Replacements in a nanobody modelled against an M15 family metallopeptidase

The target was an M15 family metallopeptidase from Sinorhizobium sp. BG8, possibly one domain of the protein.

Target sequence: MSELRRGPWRHRAEHGGDGSSIAGLPPRPAFRPLLSLEEKQAIFGKFSFQSDPVPGNPENIRILGDWEQKNIVNVKIPLQGFLGKSGPLSMRFHRAAERQLTALWLEWESSGLLDRILTYDGAYVPRFQRKSKTKLSNHAFGTAFDINAAFNPLGAEPALMGQKGCIRELVSIANKHGFYWGGHFLVREDGMHFEVAKLL

Starting nanobody, numbered sequentially along the chain: QVQLVESGGGLVQPGGSLRLSCAASGFTFSDYIMNWYRQVPGQGLEWVTSIARDGFTKYADSVKGRFTVSRDNPKSTVSLQMNSLKPEDTGVYYCMAQPSGYPRIEHWGQGTQVTVSS

Backbone model:
């Protein structure tokens, strides 16, 4: 945790002042992100893997054995007309979180919040964290998804209320369903990112 | 096979201008969000600007009004026009391509040096 989440990124100033962006963040949940590889493996299963770099993705891995087949499912969330598509939102995700993932997205719909989501930007990707040969991405467990990536770039202040691509209104519902928002990360904000931090 | 090659860096006096270019190959450029990041000496990597597939742009507060990002999808290039440069803009500038959608695989260039000094 400490090395890669705290990488060599320049952190924006946290001291108060007229320009403080902290004042506009939704409340943090009472739970924390899962902190260690061991904790994630205990909950989501341990898998063997090999580094499998491919052109353009030096962090790619190949998962060995049957963990993927046993644990990664194709979750079909029945959202009508979402992002201009006629079919359901389809997401490869860890089976342990299938129900809470579906419940989250359906509550976003029933709360009238789906129109805050302008893009769906991915979920399950078997890879290391960027510039790591040892630390797995949370996406490699199938427990994270990204939305509105262009409006909430990695390392940028998440879009403010009133700005295009703002997802701050989505966060409390995500917390209710056990998802932690990357806009609350202390070292490197990741305003596009949601991850399972509490199984329900 | 994916390649991002930055160019246009150099030495410039405070108040001057530079135009960076990033040439992309090996992927369908129009499907990607394009980003500029910079590594400032003695500090960490920081986000500078992004341009979405549809041309929506976003800028860090420290560069708003001075920097302009643009893309040319037929030529598979993204450019960064940097005006009114300050010594604080000194650093290595990286182009990064991020797909919108599944799977999320980021591609990074090797960087180009920008030095703003009298």
């Amino acid at each position: 945790m400490s090395e890669l989440r705290r990488g060599p990124w320049r952190h924006r100033a946290e001291h108060g002042g007229d320009g403080s962006s902290i004042a506009g963040l939704p409340p943090r949940p009472a739970f924390r992100p899962l902190l260690s590889l061991e904790e994630k493996q205990a909950i989501f299963g341990k898998f063997s893997f090999q580094s499998d770099p491919v052109p353009g993705n030096p962090e790619n891995i190949r998962i060995l054995g049957d963990w993927e087949q046993k644990n990664i499912v194709n979750v079909k969330i029945p959202l009508q007309g979402f992002l201009g598509k006629s079919g359901p939102l389809s997401m490869r995700f860890h089976r342990a979180a299938e129900r809470q993932l579906t419940a989250l997205w359906l509550e976003w719909e029933s709360s009238g919040l789906l129109d805050r989501i302008l893009t769906y930007d991915g979920a399950y990707v078997p890879r290391f964290q960027r510039k790591s040969k040892t630390k797995l991405s949370n996406h490699a467990f199938g427990t994270a998804f990204d939305i509105n990536a262009a409006f909430n770039p990695l390392g940028a202040e998440p879009a403010l209320m009133g700005q295009k691509g703002c997802i701050r209104e989505l966060v409390s519902i995500a917390n209710k369903h056990g998802f932690y928002w990357g806009g609350h990360f202390l070292v490197r904000e990741d305003g596009m990112h949601f991850e399972v931090a509490k199984l329900l | 096979q994916v390649q991002l090659v930055e160019s246009g860096g150099g030495l410039v006096q405070p108040g001057g201008s530079l135009r960076l270019s990033c040439a992309a190959s090996g992927f369908t450029f129009s499907d990607y969000i394009m980003n500029w990041y910079r590594q400032v000496p003695g500090q960490g990597l920081e986000w500078v600007t992004s341009i979405a597939r549809d041309g929506f742009t976003k800028y860090a507060d420290s560069v708003k009004g001075r920097f302009t990002v643009s893309r040319d999808n037929p030529k598979s290039t993204v450019s960064l026009q940097m005006n009114s440069l300050k010594p604080e803009d000194t650093g290595v500038y990286y182009c990064m391509a991020q797909p919108s959608g599944y799977p999320r695989i980021e591609h990074w260039g090797q960087g180009t040096q920008v030095t703003v000094s009298s």

All structures and effects on binding came from computed models of the complex, not from measurements.

The first design combined S100N and I105V in CDR3, which tended to worsen predicted binding. Binder S100 had hydrogen-bonded to target D121, whereas asparagine only grazed that area. V105 kept the isoleucine's contact with target N57. The lost hydrogen bond was a plausible cause, though the replacements were not separated, and the starting design remained the best so far.

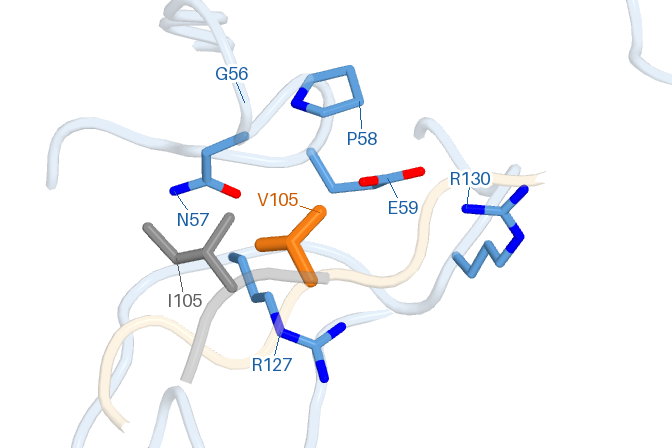
I105V near target G56, N57 and R130, with the old side chain in gray, the new one in orange and target residues in blue. In every panel, a dashed line is a polar contact in that particular model; some don't hold up in repeat predictions, and the text doesn't count them.

Here is what F56Y in CDR2 did to the starting design: it lowered predicted affinity. Tyrosine lay against target F151 and K164, just as phenylalanine had. The contacts did not explain why an added hydroxyl hurt, and F56 stayed.

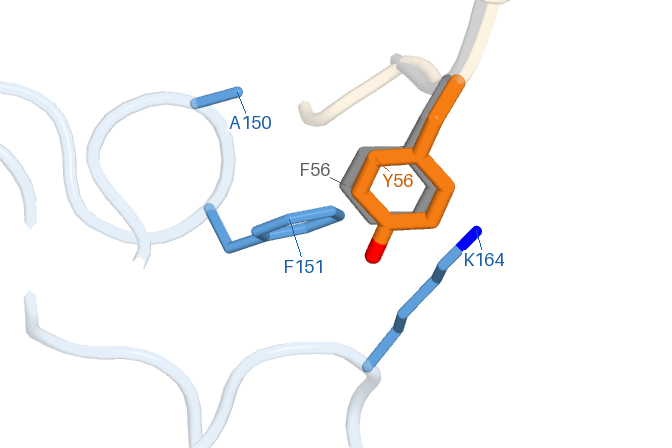
F56Y beside target A150, F151 and K164.

S50R in CDR2 was evaluated next, and the result was predicted to be a far looser binder than the best design so far. The small serine had sat at the edge of target A150 and P153. With arginine, no reliable complex emerged, perhaps because a long, charged side chain could not fit against this nonpolar patch. The replacement was dropped.

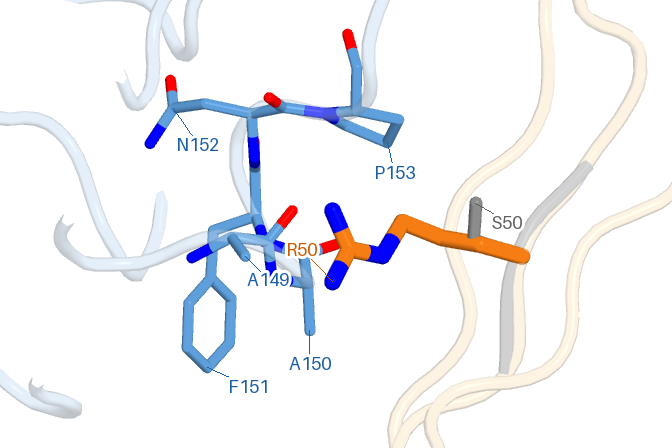
S50R, laid onto the earlier design's pose, near target A150, F151 and P153.

The next design carried R104Q in CDR3. Relative to the best design so far, its predicted affinity was raised. The arginine had formed a salt bridge with target D146 but also sat near the positive target R127. Glutamine rested against target H139 and hydrogen-bonded to R127 through its own backbone, while binder P103 gained contact with target D121, D146 and A149. Relief of charge repulsion may have outweighed the lost salt bridge. R104Q was carried forward.

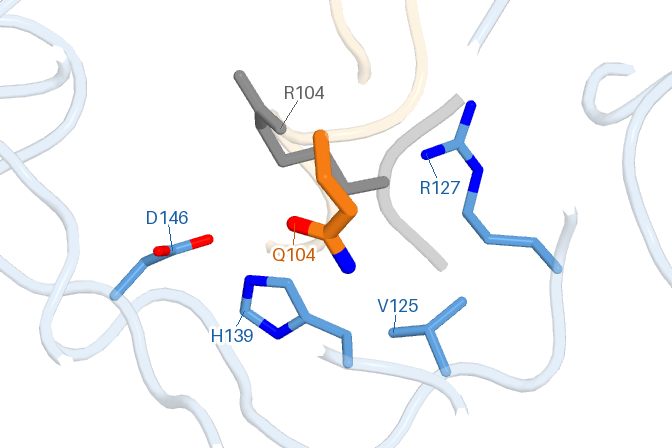
R104Q among target V125, R127, H139 and D146, with the old binder laid onto the new pose.

F56Q in CDR2 and G101F in CDR3, when placed in the best design so far, shifted predicted binding very unfavorably. Binder F56 had covered target F151 and K164, and G101 had lightly brushed target D121 and G122. The new complex could not be modelled with confidence. Losing an aromatic contact or crowding the glycine's position could each have been responsible, and neither replacement was kept.

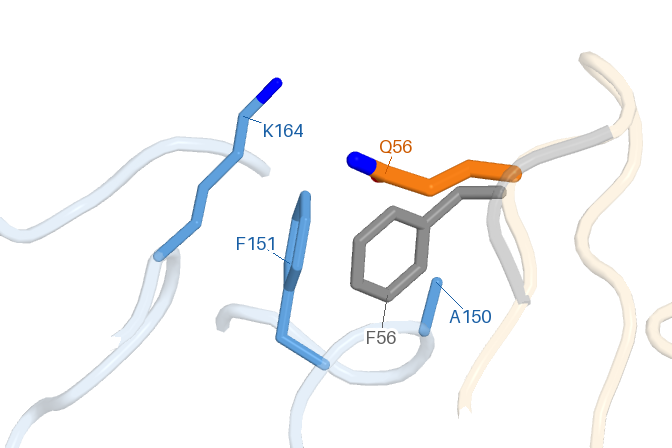
F56Q beside target A150, F151 and K164.

Then came K58R in CDR2 with Q98R in CDR3, which tended to improve predicted binding. R58 preserved the lysine's hydrogen bonds to the backbone of target F151 and E157, and leaned on F151 instead of P153. Binder Q98 had hardly reached target L154, but R98 formed a salt bridge with target D146 and lay along M192. Binder P103 gave up its recently gained contacts, while the framework gained some with target R6 and G7. Supplying D146 with a new positive partner may have helped, although neither replacement was tested alone. Both were carried forward.

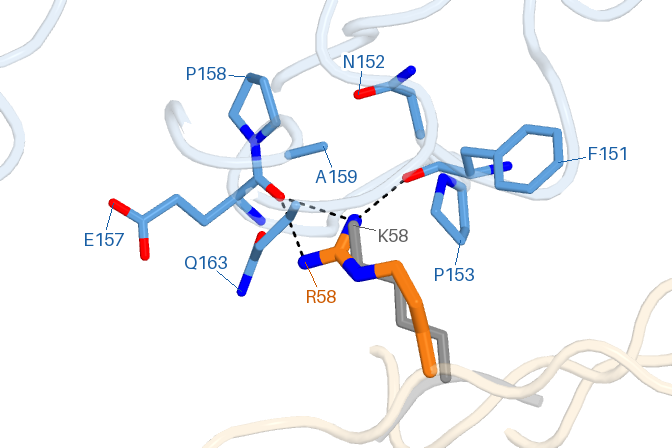
K58R among target F151, P153, E157 and Q163.

Here is what P103S in CDR3 did: it sharply lowered predicted affinity. In the best design so far, the proline nestled against target G122, A123, V125 and H139, whereas serine held no lasting contact. Proline probably supplied both a nonpolar surface and a restraint on the loop's shape, and it was retained.

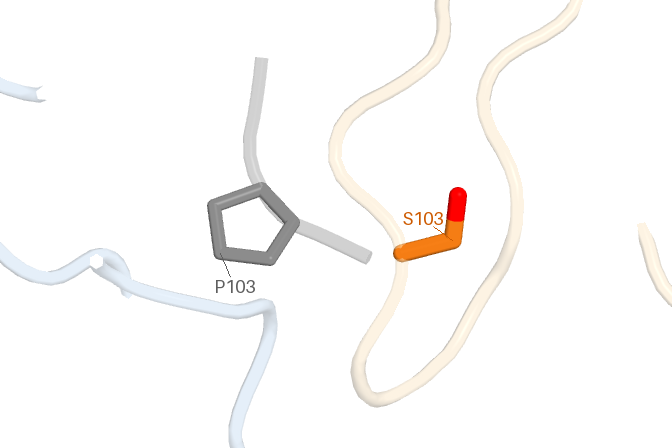
P103S, with the old binder laid onto the new pose and no target residue close enough to be drawn.

I33A in CDR1 and R53Y in CDR2 were evaluated together, giving a binder predicted to be tighter than the best design so far. The smaller A33 kept the isoleucine's contact with target A150 but lost A149. Binder R53 had lacked a steady partner, whereas Y53 settled onto target A150 and F151. Nearby, binder A52 reached F151 and binder D54 formed a salt bridge with target K164, though the framework loosened its hold near target R6 and G7. An aromatic ring plausibly suited this nonpolar patch, but the credit could not be divided. Both replacements were carried forward.

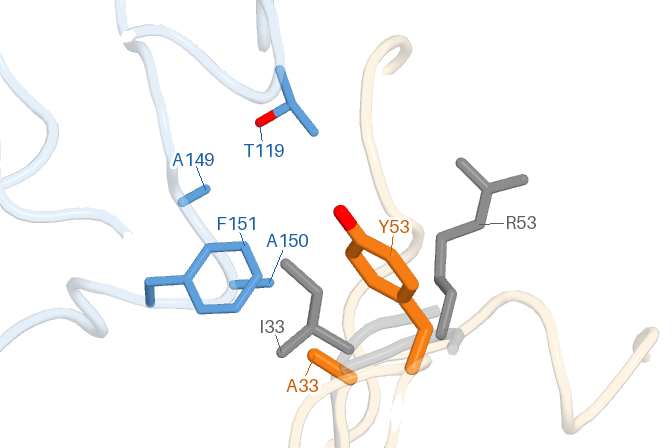
I33A and R53Y near target T119, A149, A150 and F151.

The next design paired R98H with E106S, both in CDR3. Relative to the best design so far, its predicted affinity was greatly lowered. H98 still touched target A149 but lacked the arginine's salt bridge to D146 and its contact with M192. S106 only skimmed target G56 and R130, where glutamate had made a backbone hydrogen bond and a salt bridge, respectively. The loss of these charge pairs was the likely cause, and the design was set aside.

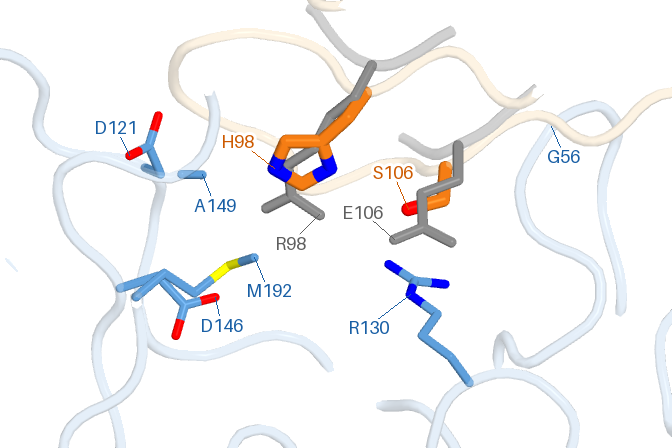
R98H and E106S among target G56, R130, D146, A149 and M192.

N35W in CDR1 and F56H in CDR2, when placed in the best design so far, shifted predicted binding strongly for the worse. Asparagine had just reached target P153, while tryptophan pressed on A149 and A150. H56 kept the phenylalanine's partners, target F151 and K164. However, the nanobody moved, and framework L45 lost its backbone hydrogen bonds to target P8 and R10 and its contact with W9. The bulky tryptophan may have forced that movement. Neither replacement was kept.

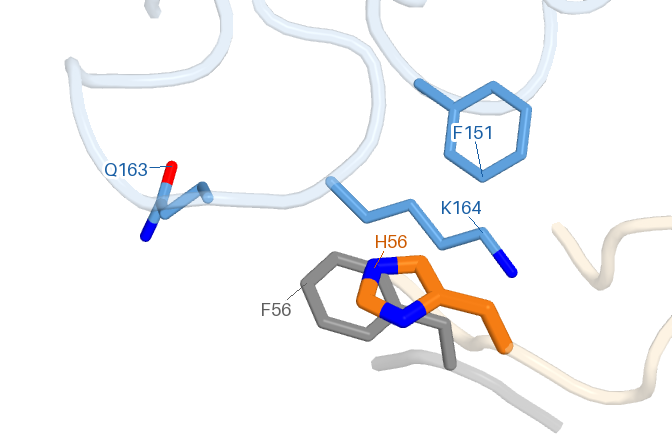
F56H beside target F151, Q163 and K164.

Next came R58I in CDR2, which tended to worsen predicted binding greatly. The arginine had hydrogen-bonded to target Q163 and to the backbone of F151 and E157. Isoleucine touched target F151 and P153, but its side chain could donate no hydrogen bonds. Since lysine had also bonded to that backbone, the position appeared to need a long donor. R58 stayed.

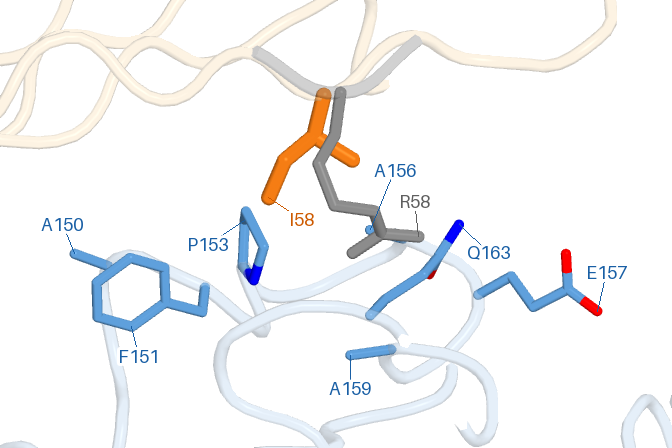
R58I among target F151, P153, E157 and Q163.

Here is what G101S and I105S in CDR3 did together: they lowered predicted affinity by a wide margin. The backbone of binder G101 had hydrogen-bonded to target D121, and I105 had rested on target G56. Neither serine held a stable contact. The pose shifted, binder Y102 met target Y120, D121 and G122, and binder Q104 lost its hold on target V125 and R130. The loop seemed to have been reseated less favorably, and the pair was dropped.

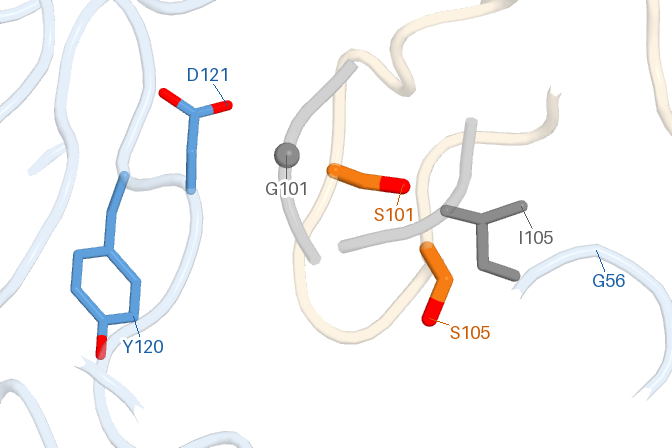
G101S and I105S near target G56, Y120 and D121.

Q104R and E106D in CDR3 were evaluated next, and the result was predicted to be a much looser binder than the best design so far. By then, Q104 touched target V125 and hydrogen-bonded to R127, D146 and the backbone of D121. Arginine formed a salt bridge with D146 but brought positive charge close to target R127 and R130. The shorter D106 kept the salt bridge to R130 but lost the backbone hydrogen bond to target G56. Repulsion at position 104 fitted the earlier R104Q result, though D106 may have contributed. Neither was kept.

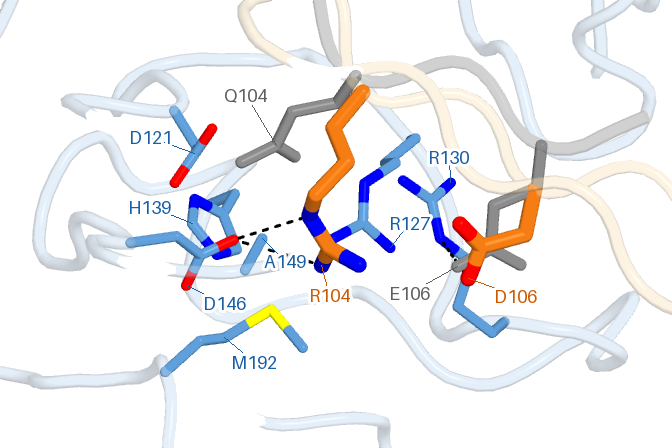
Q104R and E106D among target D121, R127, R130 and D146.

The next design carried G101R in CDR3. Relative to the best design so far, its predicted affinity was greatly lowered. Arginine lost the glycine's backbone hydrogen bond to target D121 and found no steady partner, despite that residue's opposite charge. Together with the phenylalanine and serine designs, this suggested that the loop needed glycine's small size or backbone freedom. G101 stayed.

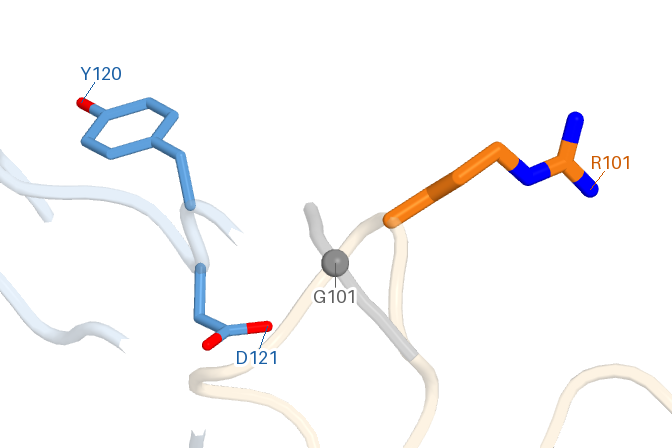
G101R near target Y120 and D121.

D54N in CDR2, when placed in the best design so far, shifted predicted binding very unfavorably. Asparagine touched target F151 but lost the aspartate's salt bridge with target K164. Because the side chains are similar in size, the missing charge was the likeliest explanation. D54 was retained.

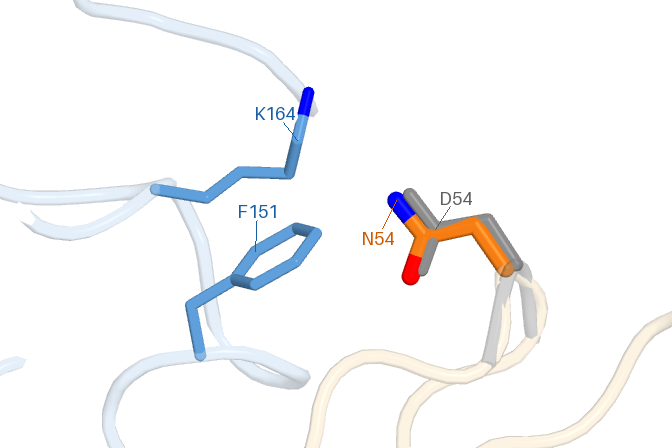
D54N beside target F151 and K164.

The best design overall carried I33A, R53Y, K58R, Q98R and R104Q. Its interface was modelled with confidence, and it was predicted to bind far better than the starting nanobody.

Final sequence: QVQLVESGGGLVQPGGSLRLSCAASGFTFSDYAMNWYRQVPGQGLEWVTSIAYDGFTRYADSVKGRFTVSRDNPKSTVSLQMNSLKPEDTGVYYCMARPSGYPQIEHWGQGTQVTVSS

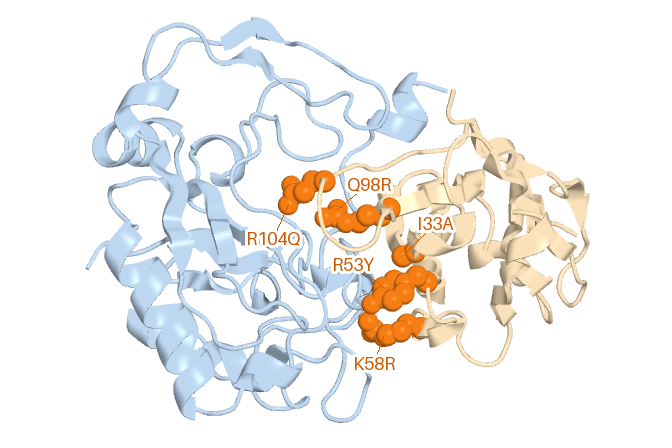
The final complex, with the target in pale blue, the binder in pale orange and side chains that differ from the start as orange spheres.

Around target A150, F151 and K164, the predictions favored aromatic binder residues Y53 and F56, a small A33 and a negative D54. They also favored a long hydrogen-bond donor at binder position 58, facing the backbone of target F151 and E157. In CDR3, they favored R98 against target D146, E106 against target R130 and a neutral, hydrogen-bonding Q104 near target R127, with G101 and P103 preserved, probably for loop shape. Framework Y37, Q43, L45, E46 and W47 were never varied, but anchored the modelled complex at target P8 to R10 and P153 to A156.

The predictions argued against arginine at binder positions 50 and 104, any tested substitute for F56 or G101, and removal of the charges at 54, 58, 98 or 106. Bulk at position 35 was also suspect, although that warning, like those for 98 and 106, rested on paired replacements.